Interviewer: The target is a MoaD/ThiS family protein from Actinomycetota: MNVRVRVPTQLRDLVAGASVIEVSVGSASDRVTTVATVLDALATQHPALERRIREEQGQTRPHVNVFVGSDNVRDRDGPATPVHASEELSIIPAVSGG

The starting antibody Fv, with its heavy chain (HC) and light chain (LC) each numbered sequentially, is: VH: DVQLQESGPSLVKPSQTLSLTCSVTGDSVTSNHWSWIRKFPGNRLEYMGYVFSSGLITYNPSLKSRISITRDTSKNQYYLDLNSVTTEDTATYYCANRNGHYWGQGTLVTVSA VL: DIVLTQSPATLSVTPGNSVSLSCRASQSVLDDLHWYQQKSHESPRLLIKFANRLLSGIPSRFSGSGSGTDFTLSINSVETEDFGMYFCQQAFSFPLTFGGGTKLEIK

Predicted complex (target, then binder):
């Protein structure tokens, strides 16, 4: 299955300027995966981007938020949050400004 | 306090399967990303593949039809199988974590008739 | 695959002198370039991450520089314990690849 991942403006140079990338996960017949599995697949397909999202031991960086649709995964099951094939995963740096 | 130890045969005949075990202590095999790396004669290093904490497994495309990496959470081990070996697979094989902080001591595997 | 070309292949040096080891990438890897040391009969040891970030416990005579395609590992005042192989490794793009190595040996 392919999961769409929306890349924030600040990180697009790590993926040749793309605002959305497709990340291949599991088999073509799979319809659901988890945030953890998508981010591990991202670590294979776009390792430089993944390093900006997660620490070396696999925890999401404190200043980076991951959304499935409109839901922040920190408000759900974190890395175990389900991701369905119709959903989009978004990487959103915390804050502002500055 | 994280330690990795490779085990397996030191001699394998051509066309057979090379099978190695990495035993992990001081960390869970599910709490890190683990890799197999080999060093050929002449000092060339090659990443062979990874098993991620999620259970996702990724192989170097150069090996994709011959390689299998698996893990056993109850034994806290992960494994390498390399099928259909030739003398060109003679190398020192290492287990290591993905970020390169922890390495096993390496095990030399010779492929010879 | 991103090819890393290390030069020279062998570098002979008298202890106390300074050296620089080169690593050139076939395409930009930004700063995702790491340096390892491997002495005889030992496993590789990570020295520097992200081109210039020295790991804890590595002597300050080691330093790294560069970005994009051209990277340098420098050893100021080489000591006898520094002889061995040095490898660069990129983590920008899959598959992760190593350079061919530079052997640092006593002159």
């Amino acid at each position: 299955m392919n999961v769409r991942v929306r890349v924030p403006t600040q990180l697009r140079d790590l993926v040749a300027g793309a605002s959305v990338i497709e990340v291949s996960v599991g088999s073509a017949s799979d319809r659901v995966t988890t945030v953890a599995t998508v981010l591990d697949a991202l670590a294979t397909q776009h390792p430089a981007l993944e390093r900006r999202i997660r620490e070396e031991q696999g925890q999401t960086r404190p200043h980076v938020n991951v959304f499935v649709g409109s839901d922040n995964v920190r408000d759900r099951d974190g890395p175990a949050t389900p991701v369905h094939a119709s959903e989009e995963l978004s990487i959103i740096p915390a804050v502002s400004g500055g | 306090d994280v330690q990795l130890q490779e085990s397996g045969p030191s001699l394998v005949k051509p066309s057979q399967t090379l099978s190695l075990t990495c035993s992990v202590t001081g960390d869970s095999v599910t709490s890190n990303h683990w890799s197999w790396i080999r060093k050929f004669p002449g000092n060339r290093l090659e990443y062979m593949g990874y098993v991620f904490s999620s259970g996702l497994i990724t192989y170097n495309p150069s090996l994709k039809s011959r390689i299998s990496i698996t893990r056993d959470t109850s034994k806290n081990q992960y494994y390498l199988d390399l099928n259909s070996v030739t003398t060109e697979d003679t190398a020192t094989y290492y287990c290591a974590n993905r970020n390169g902080h922890y390495w096993g001591q390496g095990t030399l595997v010779t492929v010879s008739a | 695959d991103i090819v890393l070309t290390q030069s020279p292949a062998t570098l002979s040096v008298t202890p106390g002198n300074s050296v620089s080891l080169s690593c050139r990438a076939s395409q930009s890897v930004l700063d995702d370039l790491h340096w390892y040391q491997q002495k005889s009969h030992e496993s590789p040891r990570l020295l520097i991450k992200f081109a210039n970030r020295l790991l804890s416990g590595i002597p300050s005579r080691f330093s790294g520089s560069g970005s994009g395609t051209d990277f340098t590992l420098s050893i100021n005042s080489v000591e006898t314990e520094d002889f061995g192989m040095y490898f660069c490794q990129q983590a920008f793009s899959f598959p992760l690849t190593f350079g061919g190595g530079t052997k640092l040996e006593i002159k």

Designer: All the structures and binding effects here are computed, not measured.

Interviewer: After HC Phe52 to Asn, how well does the antibody bind?

Designer: Much less well, the prediction says. In the starting design, our template, this CDR-H2 ring rests against target Asp40 and Ala43 on a helix. Asn is smaller and polar, so it probably cannot cover that surface, though the mutant has no reliable bound structure to inspect.

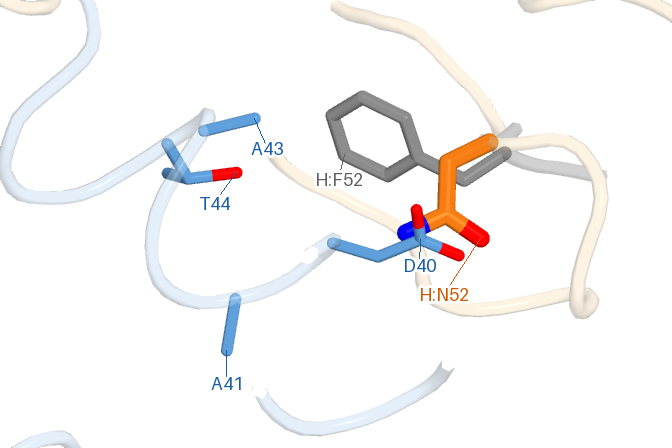
HC Phe52 to Asn, overlaid on the template's pose, with the old side chain gray, the new one orange, and target Asp40, Ala41, Ala43 and Thr44 blue. Throughout, dashed lines are the polar contacts of just the one model drawn; some don't hold up in repeat predictions, and the text doesn't count them.

Interviewer: Is the HC Phe52 to Leu mutant worth pursuing?

Designer: No, it is predicted to bind worse. Leu keeps the hydrophobic character, but its placement is also uncertain. Taking both substitutions together, I infer that the patch at target Asp40 and Ala43 prefers a broad, flat ring, with an aliphatic group only a partial substitute.

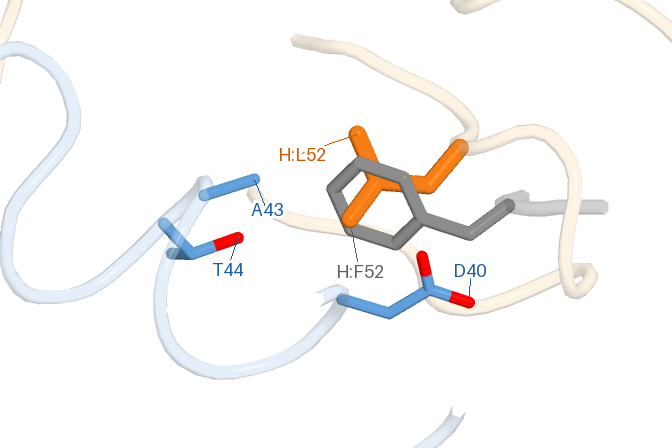
HC Phe52 to Leu beside target Asp40, Ala43 and Thr44.

Interviewer: What happens if we combine HC Asn99 to Phe with LC Phe94 to Trp?

Designer: Predicted binding improves, and this becomes the template. In CDR-H3, Asn99 hydrogen-bonds to target Glu56; Phe gives up that bond but lies against both Glu56 and Arg51. In CDR-L3, Trp94 covers target Thr44 as Phe did, with a larger ring. Added packing may outweigh the lost hydrogen bonds, which include one from HC Asn32 to target Gln57, but neither change can take the credit alone.

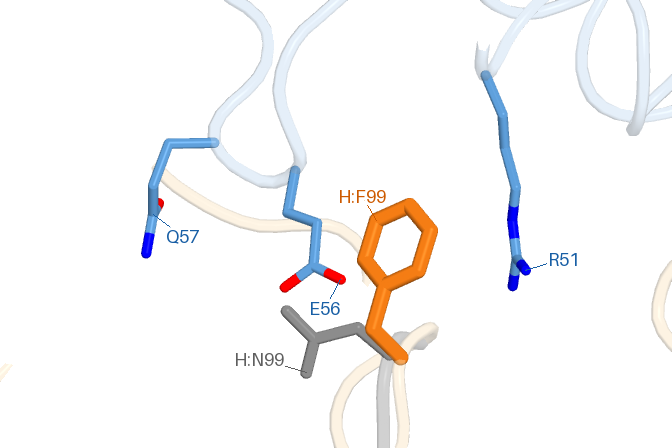
HC Asn99 to Phe near target Arg51, Glu56 and Gln57.

Interviewer: Briefly, what is the expected effect of HC His101 to Trp?

Designer: It is expected to diminish binding. This CDR-H3 histidine hydrogen-bonds to target Glu56. Trp instead leans on Glu56 and Gln57, and that contact apparently does not repay the loss of a polar partner for the carboxylate.

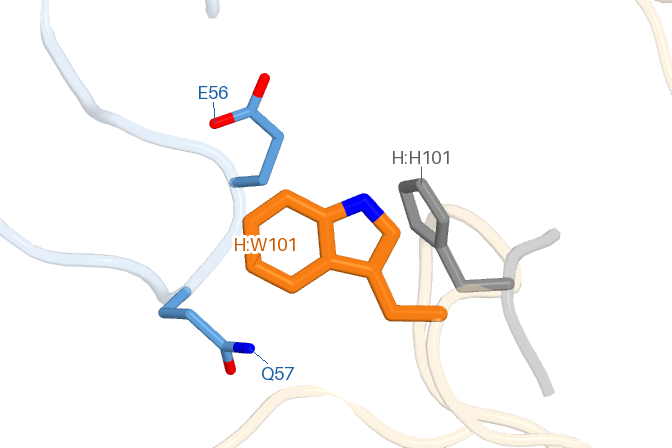
HC His101 to Trp beside target Glu56 and Gln57.

Interviewer: Is HC Phe99 to Tyr with LC Leu30 to Phe an upgrade or a downgrade?

Designer: A predicted upgrade, and both changes enter the template. Tyr99 keeps the packing against target Arg51 and Glu56. In CDR-L1, Leu30 only grazes target Leu14, whereas Phe settles against Asp13 and Leu14. LC Asp32 also switches its salt bridge from target Arg51 to Arg52, and HC Arg98 no longer sits close to the like charges of target Arg51 and Arg54. Fuller packing and less repulsion could both help, though the two changes are not separated.

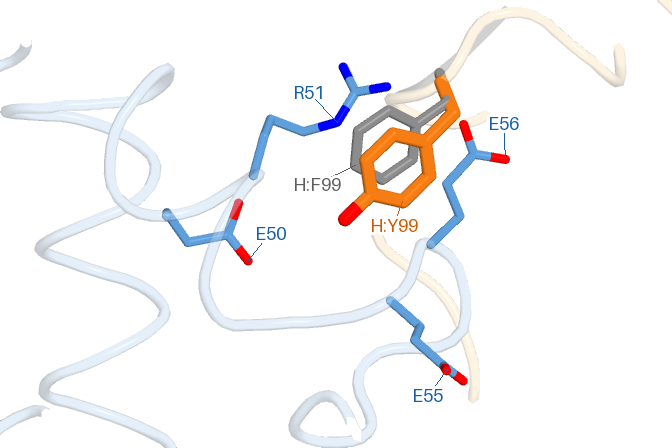
HC Phe99 to Tyr among target Glu50, Arg51, Glu55 and Glu56.

Interviewer: Does binding survive HC Thr58 to Ala intact?

Designer: No, modelled binding weakens. Thr58 in CDR-H2 both touches target Thr44 and hydrogen-bonds to it. Ala keeps the contact but has no hydroxyl for the bond, a plausible cost. HC Arg98 also comes near target Arg54 again.

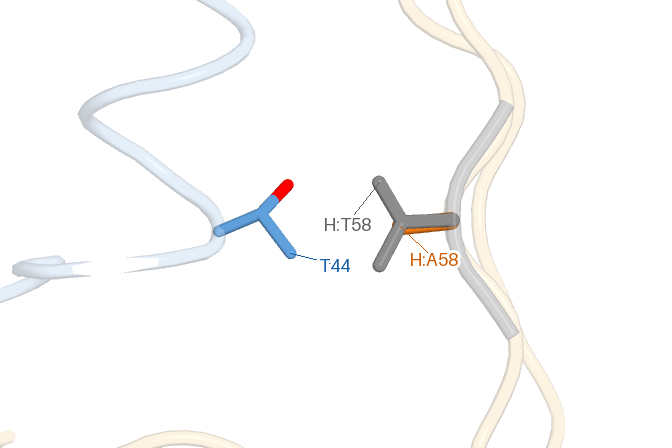
HC Thr58 to Ala next to target Thr44.

Interviewer: How well does it bind after HC His101 to Thr?

Designer: Less well than the template, by prediction. The shorter Thr loses the hydrogen bond to target Glu56 and finds no lasting contact. LC His34 gains a hydrogen bond to target Arg51, and LC Lys49 packs against target Glu56, but these seem not to compensate. Both a larger and a smaller replacement thus point to the value of the His101 bond.

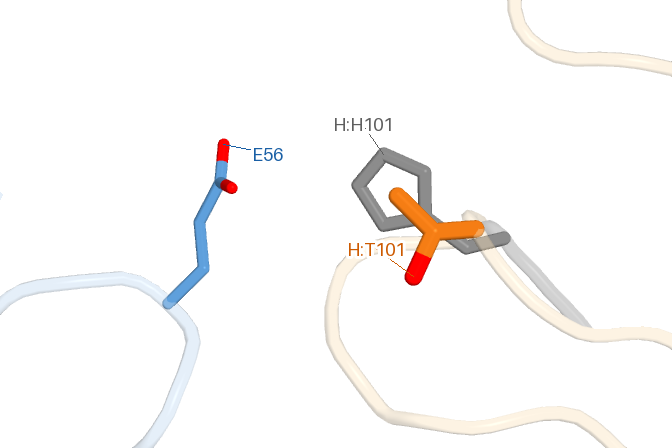
HC His101 to Thr near target Glu56.

Interviewer: Is HC Leu56 to Tyr together with HC Arg98 to Gly worth pursuing?

Designer: No, computed binding is far worse. In the template, Leu56 in CDR-H2 lies on target Asp40 and Ala41, while Arg98 in CDR-H3 forms a salt bridge with target Glu50. Gly removes that charge and may loosen the loop. The mutant cannot be placed with confidence, however, and Tyr's share of the loss is unknown.

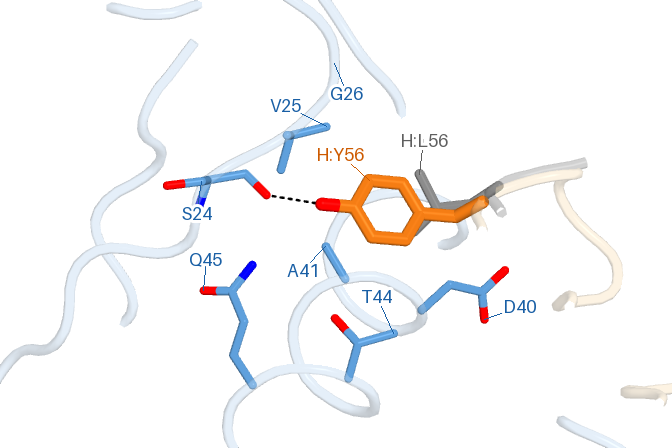
HC Leu56 to Tyr near target Val25, Asp40, Ala41 and Thr44.

Interviewer: What happens to binding with LC Leu96 to Tyr?

Designer: It gets much weaker in the prediction. Leu96 in CDR-L3 has no stable contact with the target. Tyr reaches target Pro47, but HC Ser54 loses its backbone hydrogen bond to target Asp40. The added bulk may nudge the target out of position, so that a new contact here costs one elsewhere.

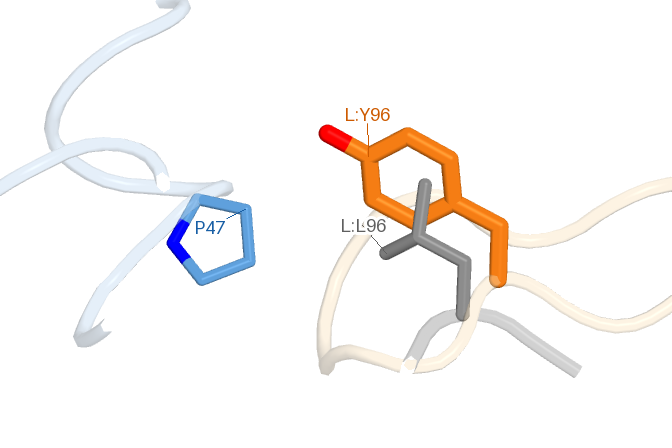
LC Leu96 to Tyr beside target Pro47.

Interviewer: In short, what should we expect from HC Thr58 to Val plus LC Asp32 to Glu?

Designer: A large drop in binding is expected. Val resembles Thr in shape and still touches target Thr44, but cannot make the hydrogen bond. In CDR-L1, Glu32 keeps Asp's packing on target Ala48 and its salt bridge to Arg52, and adds another to Arg51. That same arginine is now close to HC Arg98. The lost bond and the repulsion may contribute, but the contacts do not fully explain so large a fall.

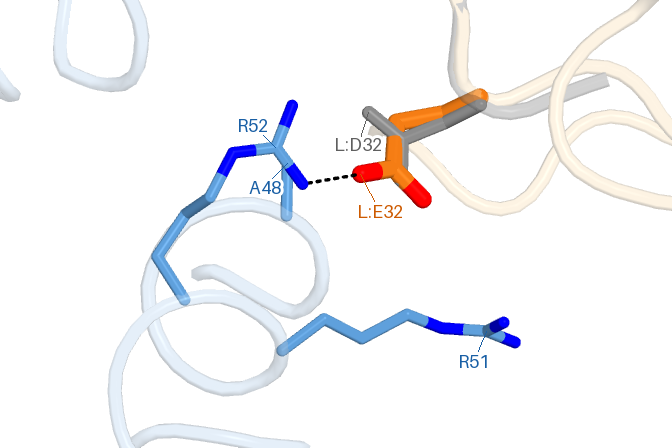
LC Asp32 to Glu with target Ala48, Arg51 and Arg52.

Interviewer: Upgrade or downgrade: LC Phe30 to Leu with LC Arg53 to Lys?

Designer: A predicted downgrade. Leu30 still meets target Asp13 and Leu14, and neither Arg nor Lys at position 53 in CDR-L2 holds on to the target. Elsewhere, HC His101 gains packing on target Glu56, and LC His34 a hydrogen bond to target Arg51. Leu may cover its patch less fully than Phe, but the contacts show no clear cause, and Lys could matter indirectly.

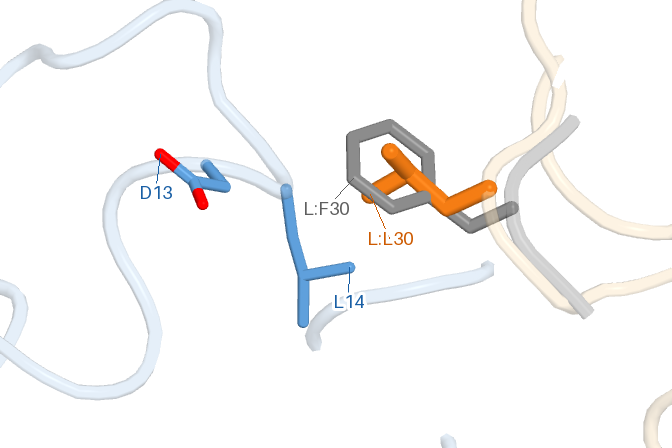
LC Phe30 to Leu beside target Asp13 and Leu14.

Interviewer: Does binding come through HC Leu56 to Phe intact?

Designer: Yes, and it is predicted to improve, so Phe56 joins the template. Like Leu, it sits on target Asp40 and Ala41. Its wider face probably fits that stretch of helix better, since the small alanine leaves room for a ring. The gain comes even though HC Thr58 loses its hydrogen bond to target Thr44 and HC Arg98 approaches target Arg54.

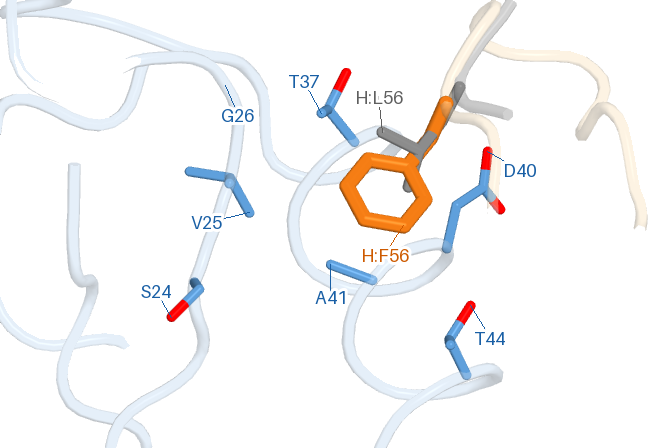
HC Leu56 to Phe near target Val25, Thr37, Asp40, Ala41 and Thr44.

Interviewer: After LC Asp32 to Glu on its own, how well does it bind?

Designer: The prediction is less well than before. Glu still touches target Ala48, but its salt bridge goes to Arg51 instead of Arg52, and HC Tyr99 loses its packing on target Arg51. The charge is the same, so the extra methylene seems to disturb how these arginines meet the antibody.

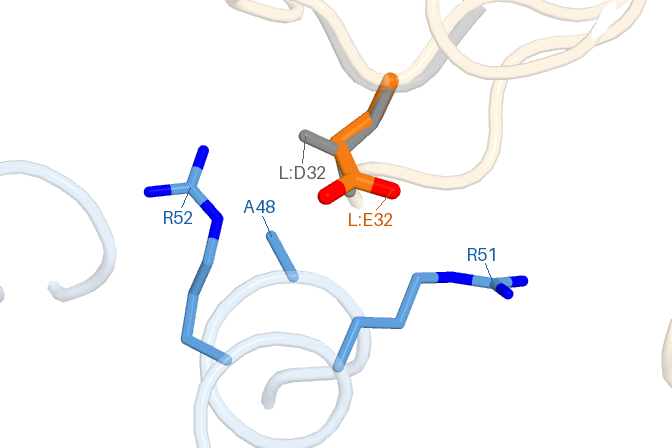
LC Asp32 to Glu near target Ala48, Arg51 and Arg52.

Interviewer: Is a mutant with HC Phe56 to Ser and HC Arg98 to Tyr worth pursuing?

Designer: No, it is modelled to bind far worse. Ser56 gives up the packing on target Asp40 and Ala41 and merely brushes Thr37. Tyr98 trades the salt bridge with target Glu50 for contact with Ala43 and backbone-mediated hydrogen bonds to Ala43 and Arg51. Other HC contacts appear, but LC Lys49 loses its salt bridge to target Glu56, and LC Phe92 leaves target Leu14. The new bonds apparently cannot replace the lost ring packing and charge pairs.

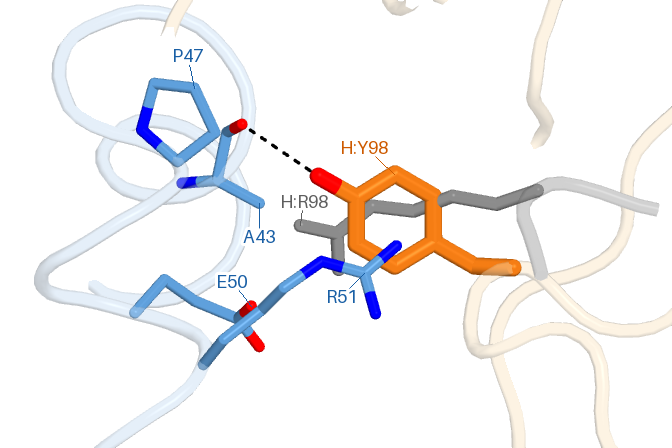
HC Arg98 to Tyr among target Ala43, Pro47, Glu50 and Arg51.

Interviewer: What happens if we go with HC His33 to Arg and HC Thr58 to His?

Designer: Predicted binding gets much weaker. In the template, His33 in CDR-H1 lightly touches target Asp40 and Arg54, and Thr58 rests on target Thr44. Both replacements are larger, and Arg could bring positive charge near target Arg54. Crowding and repulsion remain guesses, because no dependable bound arrangement emerges.

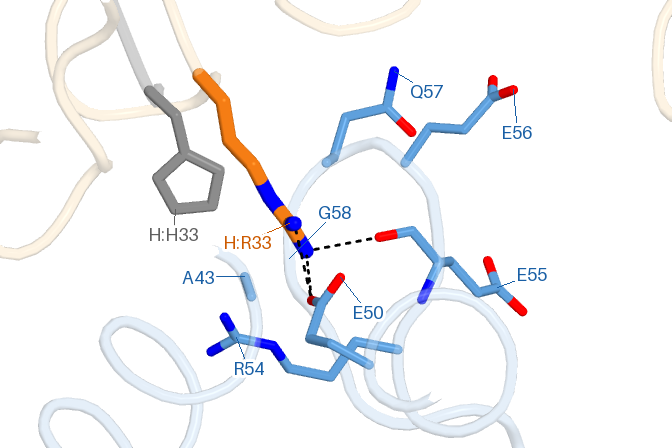
HC His33 to Arg near target Ala43, Glu50, Arg54 and Glu56.

Interviewer: What is the short answer for HC Arg98 to Glu with HC Tyr99 to Arg?

Designer: It is expected to diminish binding greatly. Glu98 pairs with target Arg51, and Arg99 takes over the salt bridge to target Glu50. Arg99 still lies against target Arg51 and Glu56, but now puts a positive charge beside that arginine where a neutral ring used to be. Salt bridges alone seem insufficient; their placement and surroundings probably matter too.

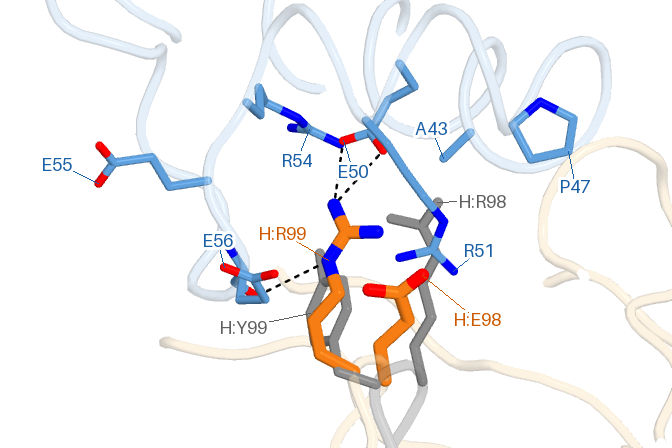
HC Arg98 to Glu and HC Tyr99 to Arg with target Glu50, Arg51, Arg54 and Glu56.

Interviewer: Is HC Arg98 to Gln with LC Ala91 to Thr an upgrade or a downgrade?

Designer: A large predicted downgrade. Neutral Gln escapes the like charge of target Arg54, but loses the bridge to Glu50 and makes no persistent contact. In CDR-L3, Ala91 skims target Pro47 and Ala48, and Thr adds only a faint touch on Arg51. The missing bridge is the likelier cause, although HC Arg98 is never changed alone.

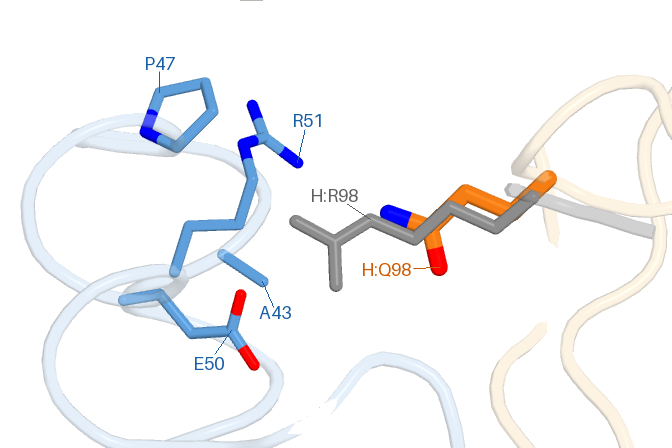
HC Arg98 to Gln near target Ala43, Pro47, Glu50 and Arg51.

Interviewer: Does binding survive LC Phe92 to Leu intact?

Designer: No, computed binding weakens sharply. This CDR-L3 ring spans target Leu14 and Ala48, while Leu makes only glancing contact with them and Pro47. New contacts elsewhere, including a salt bridge from LC Asp32 to target Arg51, do not rescue it. This hydrophobic patch seems to need the ring's reach.

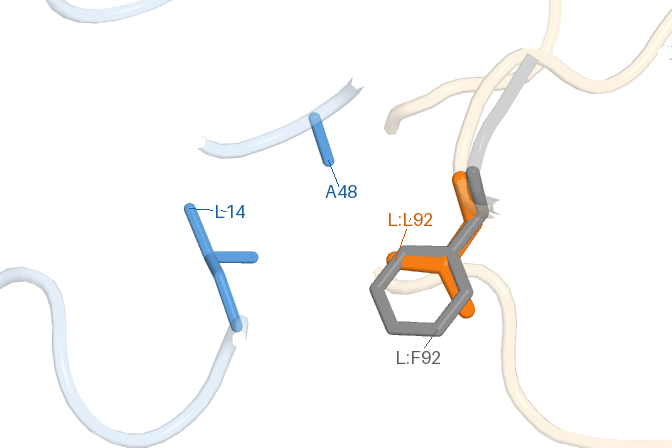
LC Phe92 to Leu beside target Leu14 and Ala48.

Interviewer: Which design is best overall?

Designer: The one carrying HC Leu56 to Phe, HC Asn99 to Tyr, LC Leu30 to Phe and LC Phe94 to Trp. It is predicted to bind far better than the start, with a confidently modelled interface: VH: DVQLQESGPSLVKPSQTLSLTCSVTGDSVTSNHWSWIRKFPGNRLEYMGYVFSSGFITYNPSLKSRISITRDTSKNQYYLDLNSVTTEDTATYYCANRYGHYWGQGTLVTVSA VL: DIVLTQSPATLSVTPGNSVSLSCRASQSVFDDLHWYQQKSHESPRLLIKFANRLLSGIPSRFSGSGSGTDFTLSINSVETEDFGMYFCQQAFSWPLTFGGGTKLEIK

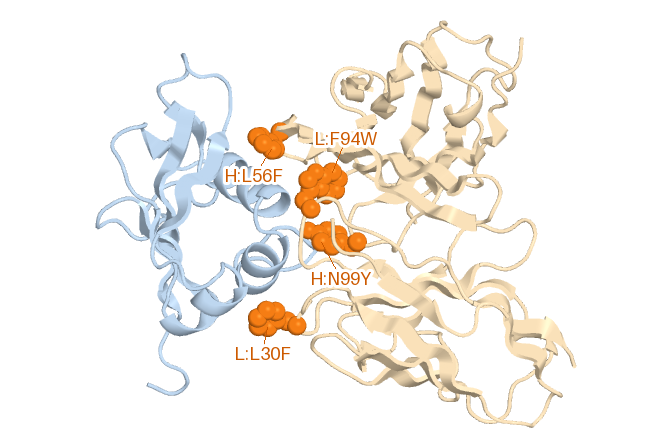
The final complex, with the target pale blue, the antibody pale orange and side chains that differ from the start as orange spheres.

Interviewer: What does this target want from a binder?

Designer: The predictions favor aromatic rings against its helices. The clearest cases are HC Phe52 and Phe56 over target Asp40, Ala41 and Ala43, and LC Phe92 across target Leu14 and Ala48. Paired changes also support LC Phe30 on target Asp13 and Leu14, LC Trp94 on target Thr44, and HC Tyr99 against target Arg51 and Glu56.

Around the rings, they favor polar side chains of suitable length: HC His101 for target Glu56, LC Asp32 for target Arg52, HC Thr58 against target Thr44, and probably HC Arg98 for target Glu50. They argue against shrinking the rings, lengthening LC Asp32, putting a bulky ring at LC position 96, or giving up established polar pairs just to gain more contacts.